# Side-chain mutations in an antibody Fv designed against a Campylobacter gp16-family protein

A surface that mixes charged side chains with exposed nonpolar ones poses a double problem: a binder must cover the greasy parts without stranding polar groups away from water. The site considered here, on a Campylobacter phage-associated protein of the BcepMu gp16 family (possibly one domain of it), was such a surface. All structures and binding changes below were computational predictions rather than experimental observations.

Target sequence: MIKQYFKDNCISIRQWAKKHDLSERTTYMVINGQVLGEKNHATSRKVFEALLSEGIIKELPSALKSEREESKAS

Starting Fv: VH: EVKLEESGGGLVQPGGSMKLSCAASGFDFEEYLMDWVRQSPEKGLEWVAEIFTKDNDYAIHYAESVKGRFTVSRDDSKSSVYLQMNSLRAEDTGIYYCSGEFPQYWGQGTLVTVSA VL: QVVLTQSPGIMSASPGEKVTITCSASSSDSFMYWFQQKPGTSPKLWIYSASNLASGVPARFRGSGSGTSYSLTISRMEAEDAATYYCQQIGDDSSTFGGGTKLEIK

Numbering is sequential along each chain. Binder residues are labelled VH or VL, and unlabelled residues belong to the target. Each candidate was built on and compared with the working design, the best one so far.

## VH Tyr32Leu + VL Met32Thr

VH Tyr32 only grazed Tyr28, and VL Met32 had no stable contact. Predicted binding was essentially unchanged, so the starting Fv remained the working design. Both replacements stayed peripheral, and contacts that appeared elsewhere, including a hydrogen bond from the VH Glu101 backbone to Gln34, brought no evident benefit.

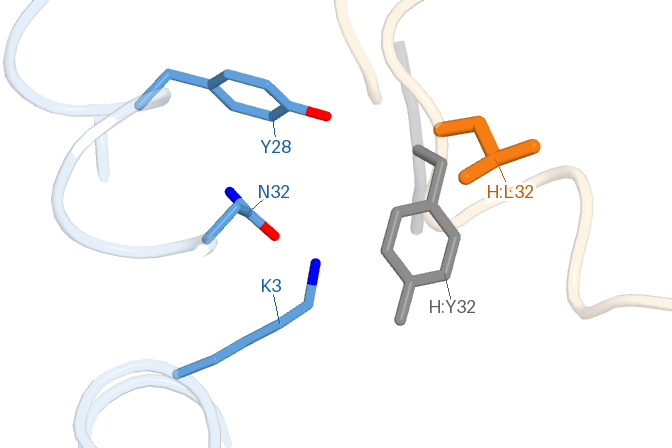
VH Tyr32Leu near Lys3, Tyr28 and Asn32, with the old side chain gray, the new one orange and target residues blue. The close-ups each come from a single predicted structure, whose polar contacts are dashed; a bond that most other predictions lack is treated as absent in the text.

## VH Tyr32Asp + VL Ile90Val

VH Tyr32 lay at the edge of Tyr28, while VL Ile90 rested against Arg25. The candidate was level by the score and was set aside. VH Asp32 remained marginal, and VL Val90 met both Arg25 and Met29, suggesting that a smaller branched hydrocarbon sufficed there.

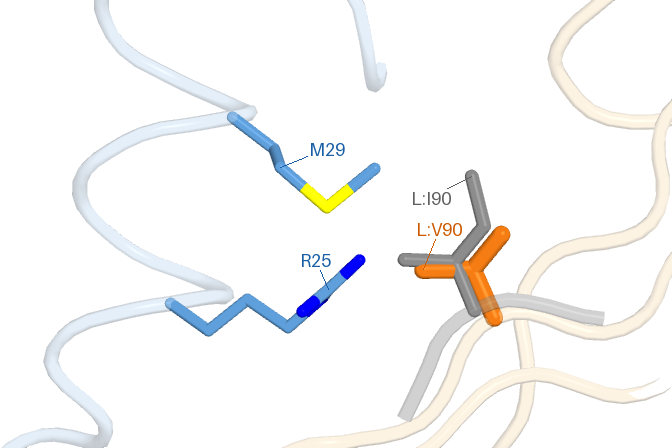
VL Ile90Val beside Arg25 and Met29.

## VH Glu31Phe + VL Gly91Val

VH Glu31 and VL Gly91 hydrogen-bonded through their backbones to Lys3 and Arg25, respectively. Neither gain nor loss was predicted, and the pair was dropped. VL Val91 preserved its bond. VH Phe31 did not, although VH Tyr32 now leaned on Lys3 and may have compensated.

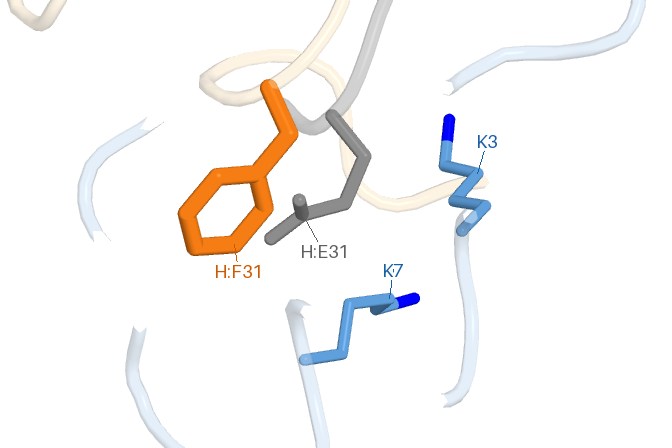
VH Glu31Phe beside Lys3 and Lys7.

## VH Asn56Met + VH Phe102Asp

VH Asn56, in CDR-H2, skimmed Ile13, Arg14 and Glu24, while VH Phe102, in CDR-H3, lay against Gln34. A large predicted gain made this candidate the working design.

VH Met56 nestled among Ile13, Arg14, Glu24 and Tyr28, and VH Asp102 hydrogen-bonded to Tyr28 and Gln34. VH Asp55 added backbone bonds to Ser12 and Arg14, and VH Asp57 bonded to Gln15. Flexible methionine probably filled a space lined by the nonpolar parts of its neighbours, while aspartate offered hydrogen-bond acceptors that phenylalanine lacks. Neither mutation could be credited alone.

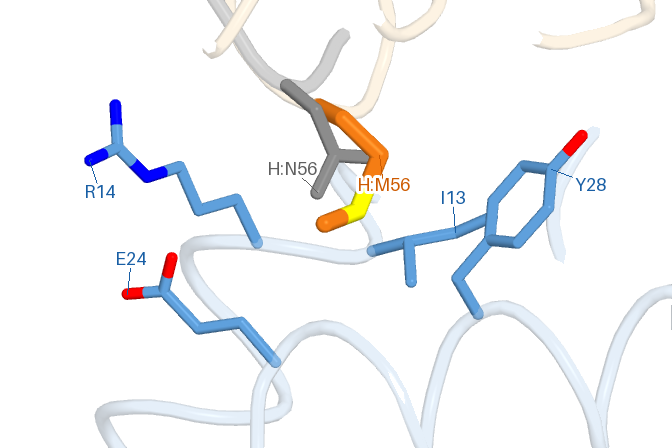
VH Asn56Met among Ile13, Arg14, Glu24 and Tyr28.

## VH Ala59Gly + VL Ser49Thr

VH Ala59 brushed Arg14, and VL Ser49 sat loosely by Gln34, Val35 and Glu38. Binding was expected to be about the same, and neither mutation was kept. VH Gly59 lacked a persistent contact and VL Thr49 stayed loose, so these small changes apparently cost and offered little.

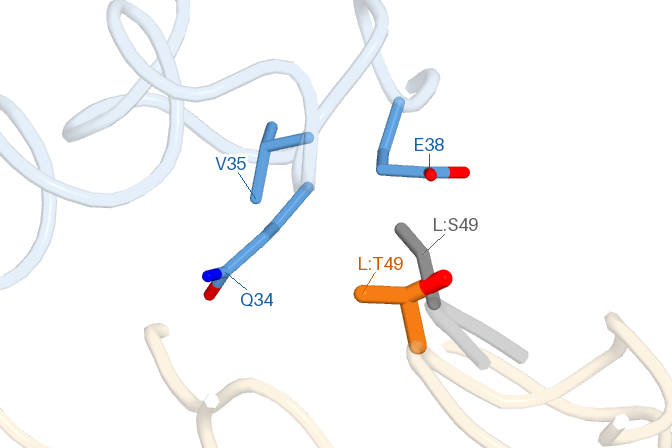
VL Ser49Thr near Gln34, Val35 and Glu38.

## VL Phe31Ile + VL Ile90Thr

VL Phe31 spanned Thr26, Met29, Val35 and His41, and VL Ile90 contacted Arg25 and Met29. The candidate was inferior by the score and was discarded. VL Ile31 reached only Val35 and His41, and VL Thr90 only Arg25. Both smaller residues had withdrawn from Met29, so poorer coverage of this nonpolar patch was a likely cause.

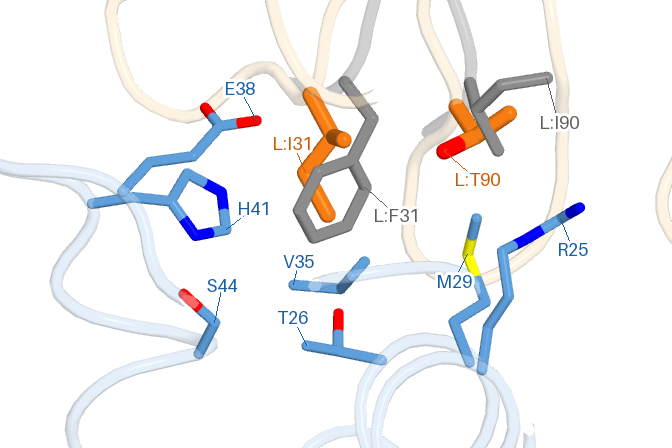
VL Phe31Ile + VL Ile90Thr with Arg25, Thr26, Met29, Val35 and His41.

## VH Asp55Ile + VL Asp29Tyr

The VH Asp55 backbone bonded to Ser12, Ile13 and Arg14, while VL Asp29 hydrogen-bonded to His41 and Thr43. With no appreciable change predicted, the working design stood. VH Ile55 settled against Phe6, Lys7 and Ile13 and kept the backbone bond to Ile13, but VL Tyr29 disengaged. New nonpolar contact may have offset lost hydrogen bonds.

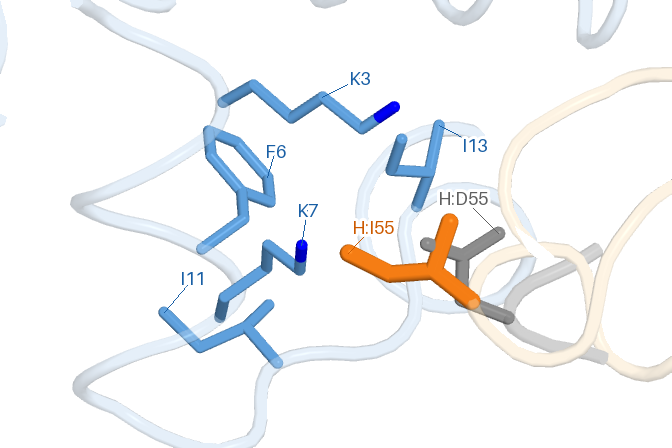
VH Asp55Ile near Phe6, Lys7 and Ile13.

## VH Met56Asn + VH Asp102Leu

VH Met56 contacted Ile13, Arg14, Glu24 and Tyr28, and VH Asp102 bonded to Tyr28 and Gln34. This candidate was expected to be a much weaker binder and was rejected. VH Asn56 bonded to the Arg14 backbone but gave up Glu24 and Tyr28, while VH Leu102 scarcely reached Gln34. Releasing Tyr28 from both positions probably contributed, as did lost hydrogen bonds from VH Asp55 and VH Asp57.

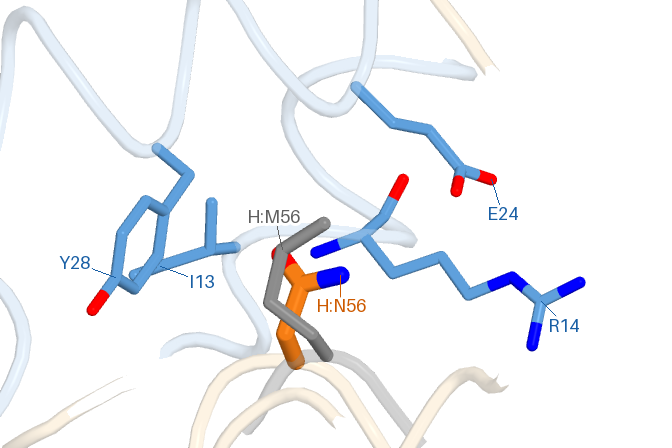
VH Met56Asn with Ile13, Arg14, Glu24 and Tyr28.

## VH Met56Asn + VL Ile90Leu

VH Met56 lay among Ile13, Arg14, Glu24 and Tyr28, and VL Ile90 bridged Arg25 and Met29. A loss was predicted, leaving the working design in place. VH Asn56 hydrogen-bonded to Glu24 and the Arg14 backbone but left Tyr28, and VL Leu90 kept only Met29. The polar bonds apparently could not replace the packing. The loss was milder than in the preceding candidate, hinting that VH Asp102 mattered too.

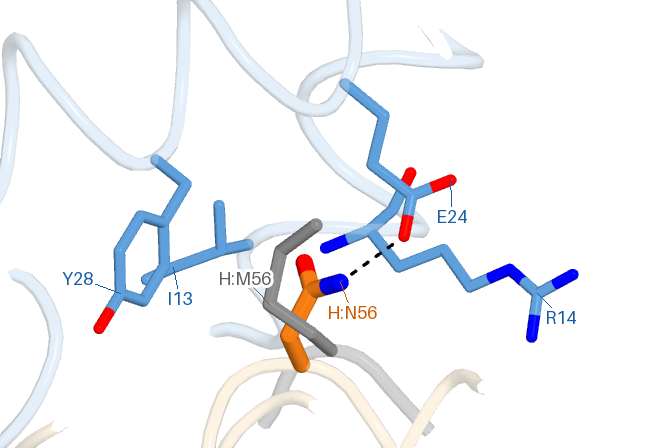
VH Met56Asn amid Ile13, Arg14, Glu24 and Tyr28.

## VH Leu33Phe + VH Glu50Ala

VH Leu33 held Tyr28 by packing and a backbone hydrogen bond, and VH Glu50 formed a salt bridge with Arg25. The pair gave a large predicted loss and was dropped. VH Phe33 touched Arg25 and Tyr28 without the backbone bond, VH Ala50 could not pair with the arginine, and VH Phe52 lost Tyr28. An uncompensated charge and crowding by the new ring were both plausible causes.

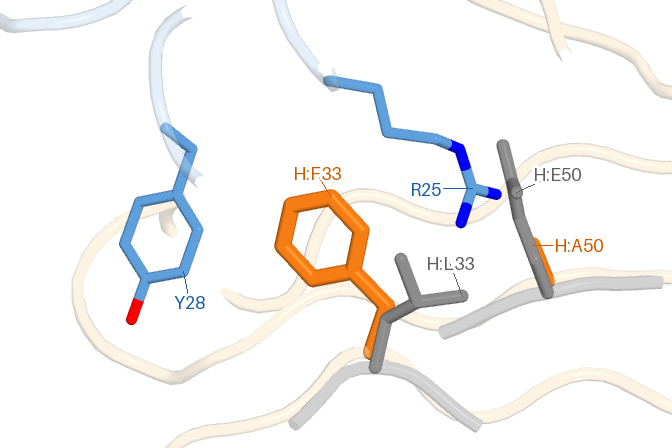
VH Leu33Phe + VH Glu50Ala near Arg25 and Tyr28, with the old binder laid onto the new pose.

## VH Phe52Tyr + VH Asp55Leu

VH Phe52 lay against Arg25 and Tyr28, and VH Asp55 made backbone bonds from Ser12 to Arg14. Superior by the score, this candidate became the working design. VH Tyr52 kept Tyr28 and hydrogen-bonded to Arg25. VH Leu55 covered Lys7 and Ile13, retaining the backbone bond to Ile13. The hydroxyl, the added nonpolar contact or both seemed to outweigh lost bonds, including that from VH Asp102 to Gln34.

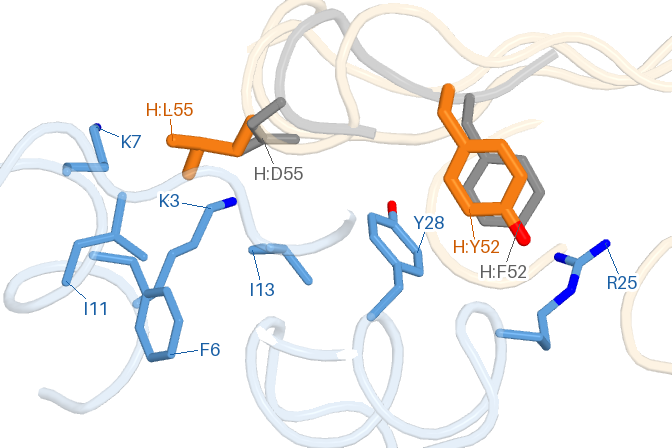
VH Phe52Tyr + VH Asp55Leu with Lys7, Ile13, Arg25 and Tyr28.

## VH Tyr32Glu + VL Tyr33Trp

VH Tyr32 made glancing contact with Tyr28 and Asn32, as VL Tyr33 did with Met29. A weaker binder was expected, and the mutations were not retained. VL Trp33 pressed against Met29, VH Glu32 stayed peripheral, and the VH Glu31 backbone lost a bond to Asn32. That bond may have mattered, but the contacts gave no clear explanation.

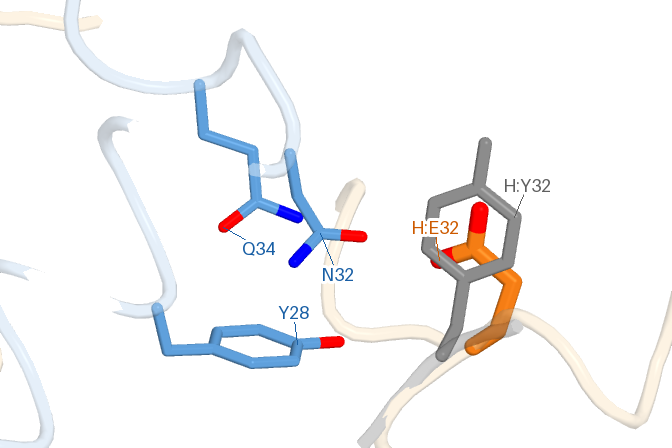
VH Tyr32Glu near Tyr28, Asn32 and Gln34.

## VH Glu31Asp + VL Ser49His

VH Glu31 formed salt bridges with Lys3 and Lys7, whereas VL Ser49 hardly reached Glu38. The result was a predicted gain, and both mutations entered the working design. VH Asp31 preserved the salt bridges, while VL His49 lay against Val35 and Glu38 and hydrogen-bonded to the latter. The imidazole plausibly crossed a gap that serine and threonine could not, although its effect was not isolated.

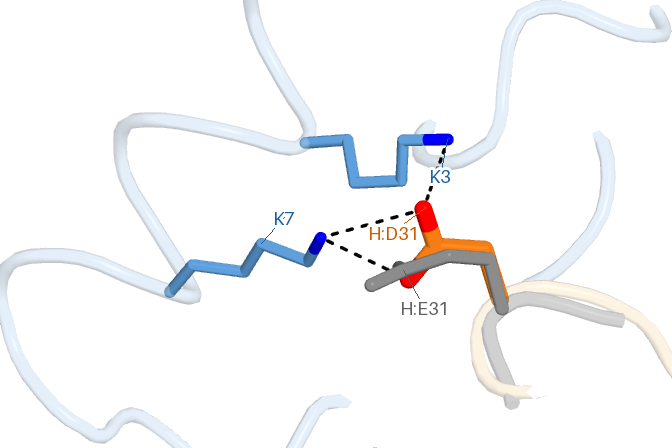
VH Glu31Asp beside Lys3 and Lys7.

## VH Leu55Val + VL Gly91Asn

VH Leu55 covered Lys7 and Ile13, and VL Gly91 now only brushed Arg25. The candidate was far inferior by the score and was discarded. VH Val55 held Ile13 but fell short of Lys7, and VL Asn91 remained marginal. Shorter reach may have contributed, yet the contacts did not account for so large a loss.

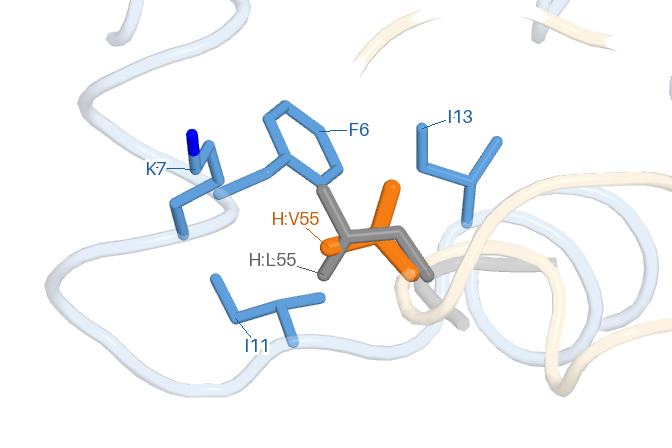
VH Leu55Val near Phe6, Lys7, Ile11 and Ile13.

## VH Tyr32Leu + VH Tyr52Leu

VH Tyr32 skirted Lys3, Tyr28, Asn32 and Gln34, while VH Tyr52 rested on Arg25 and Tyr28. A large loss was predicted, so the working design stood. Neither leucine held a stable contact, and VH Asp31 lost its backbone bond to Asn32. Because VH Tyr32Leu had been tolerated earlier, removal of the VH Tyr52 ring was the likelier cause.

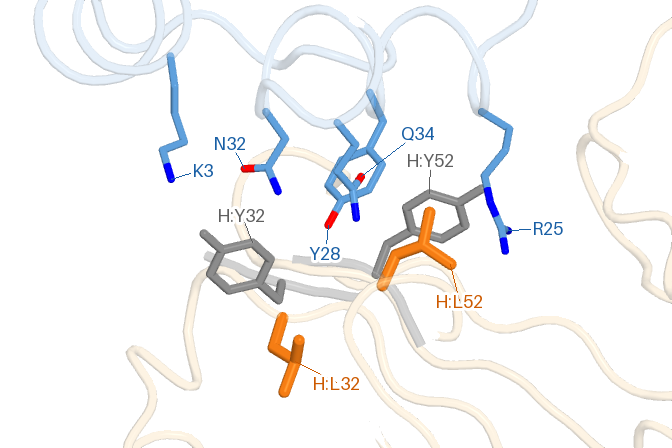
VH Tyr32Leu + VH Tyr52Leu with Lys3, Arg25, Tyr28, Asn32 and Gln34.

## VH Tyr52Phe + VH Met56Asn

VH Tyr52 contacted Arg25 and Tyr28, and VH Met56 engaged Ile13, Arg14, Glu24 and Tyr28. The candidate was expected to bind more weakly and was not kept. VH Phe52 retained both partners, but VH Asn56 held only Ile13 and Tyr28, and VH Ala59 lost its contact with Arg14. This pointed to the missing methionine, without excluding a role for the hydroxyl.

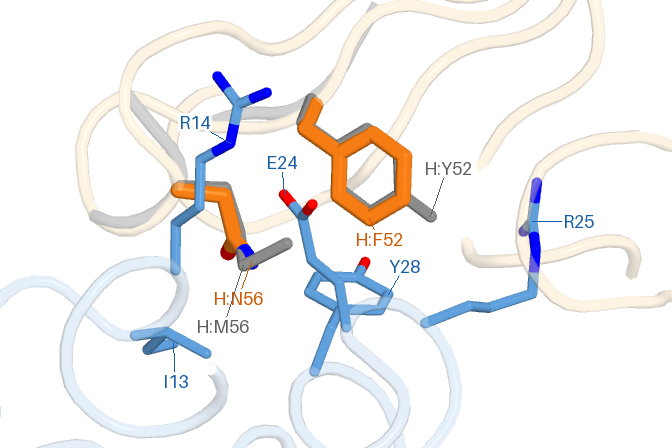
VH Tyr52Phe + VH Met56Asn with Ile13, Arg14, Glu24, Arg25 and Tyr28.

## The resulting design and the preferences of the site

The best design combined VH Glu31Asp + Phe52Tyr + Asp55Leu + Asn56Met + Phe102Asp with VL Ser49His. It was expected to be a much stronger binder than the starting Fv, and its interface was modelled with confidence.

Final Fv: VH: EVKLEESGGGLVQPGGSMKLSCAASGFDFEDYLMDWVRQSPEKGLEWVAEIYTKLMDYAIHYAESVKGRFTVSRDDSKSSVYLQMNSLRAEDTGIYYCSGEDPQYWGQGTLVTVSA VL: QVVLTQSPGIMSASPGEKVTITCSASSSDSFMYWFQQKPGTSPKLWIYHASNLASGVPARFRGSGSGTSYSLTISRMEAEDAATYYCQQIGDDSSTFGGGTKLEIK

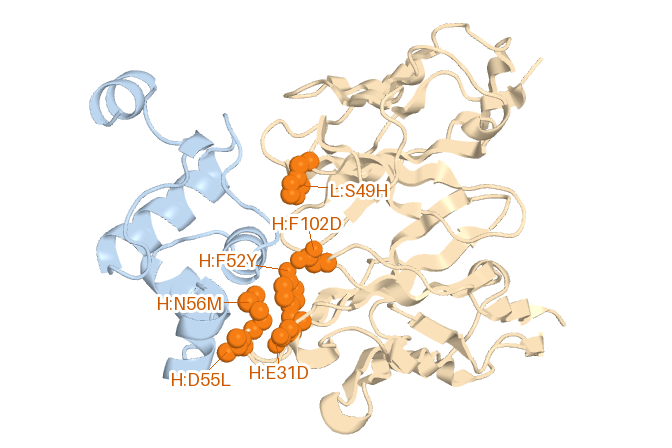
The final complex, with the target pale blue, the binder pale orange and side chains that differ from the start as orange spheres.

The predictions favored an interface centred on CDR-H2: an aromatic ring at VH 52 against Arg25 and Tyr28, leucine at VH 55 across Lys7 and Ile13, and methionine at VH 56 reaching from Ile13 to Tyr28, which VH Leu33 also held. Around this core they favored acidic residues at VH 31 for Lys3 and Lys7, at VH 50 for Arg25 and at VH 102 beside Gln34. On the light chain, they favored VL Phe31 over Met29, Val35 and His41, histidine at VL 49 facing Glu38, and isoleucine or valine at VL 90.

The changes to avoid, by these predictions, were shrinking the aromatic contacts, shortening VH Leu55, returning VH 56 to asparagine and removing the acids at VH 50 or VH 102. Varying the peripheral VH 32 never accompanied a predicted gain. Since every mutation was tested in a pair, each single-position preference remained an inference.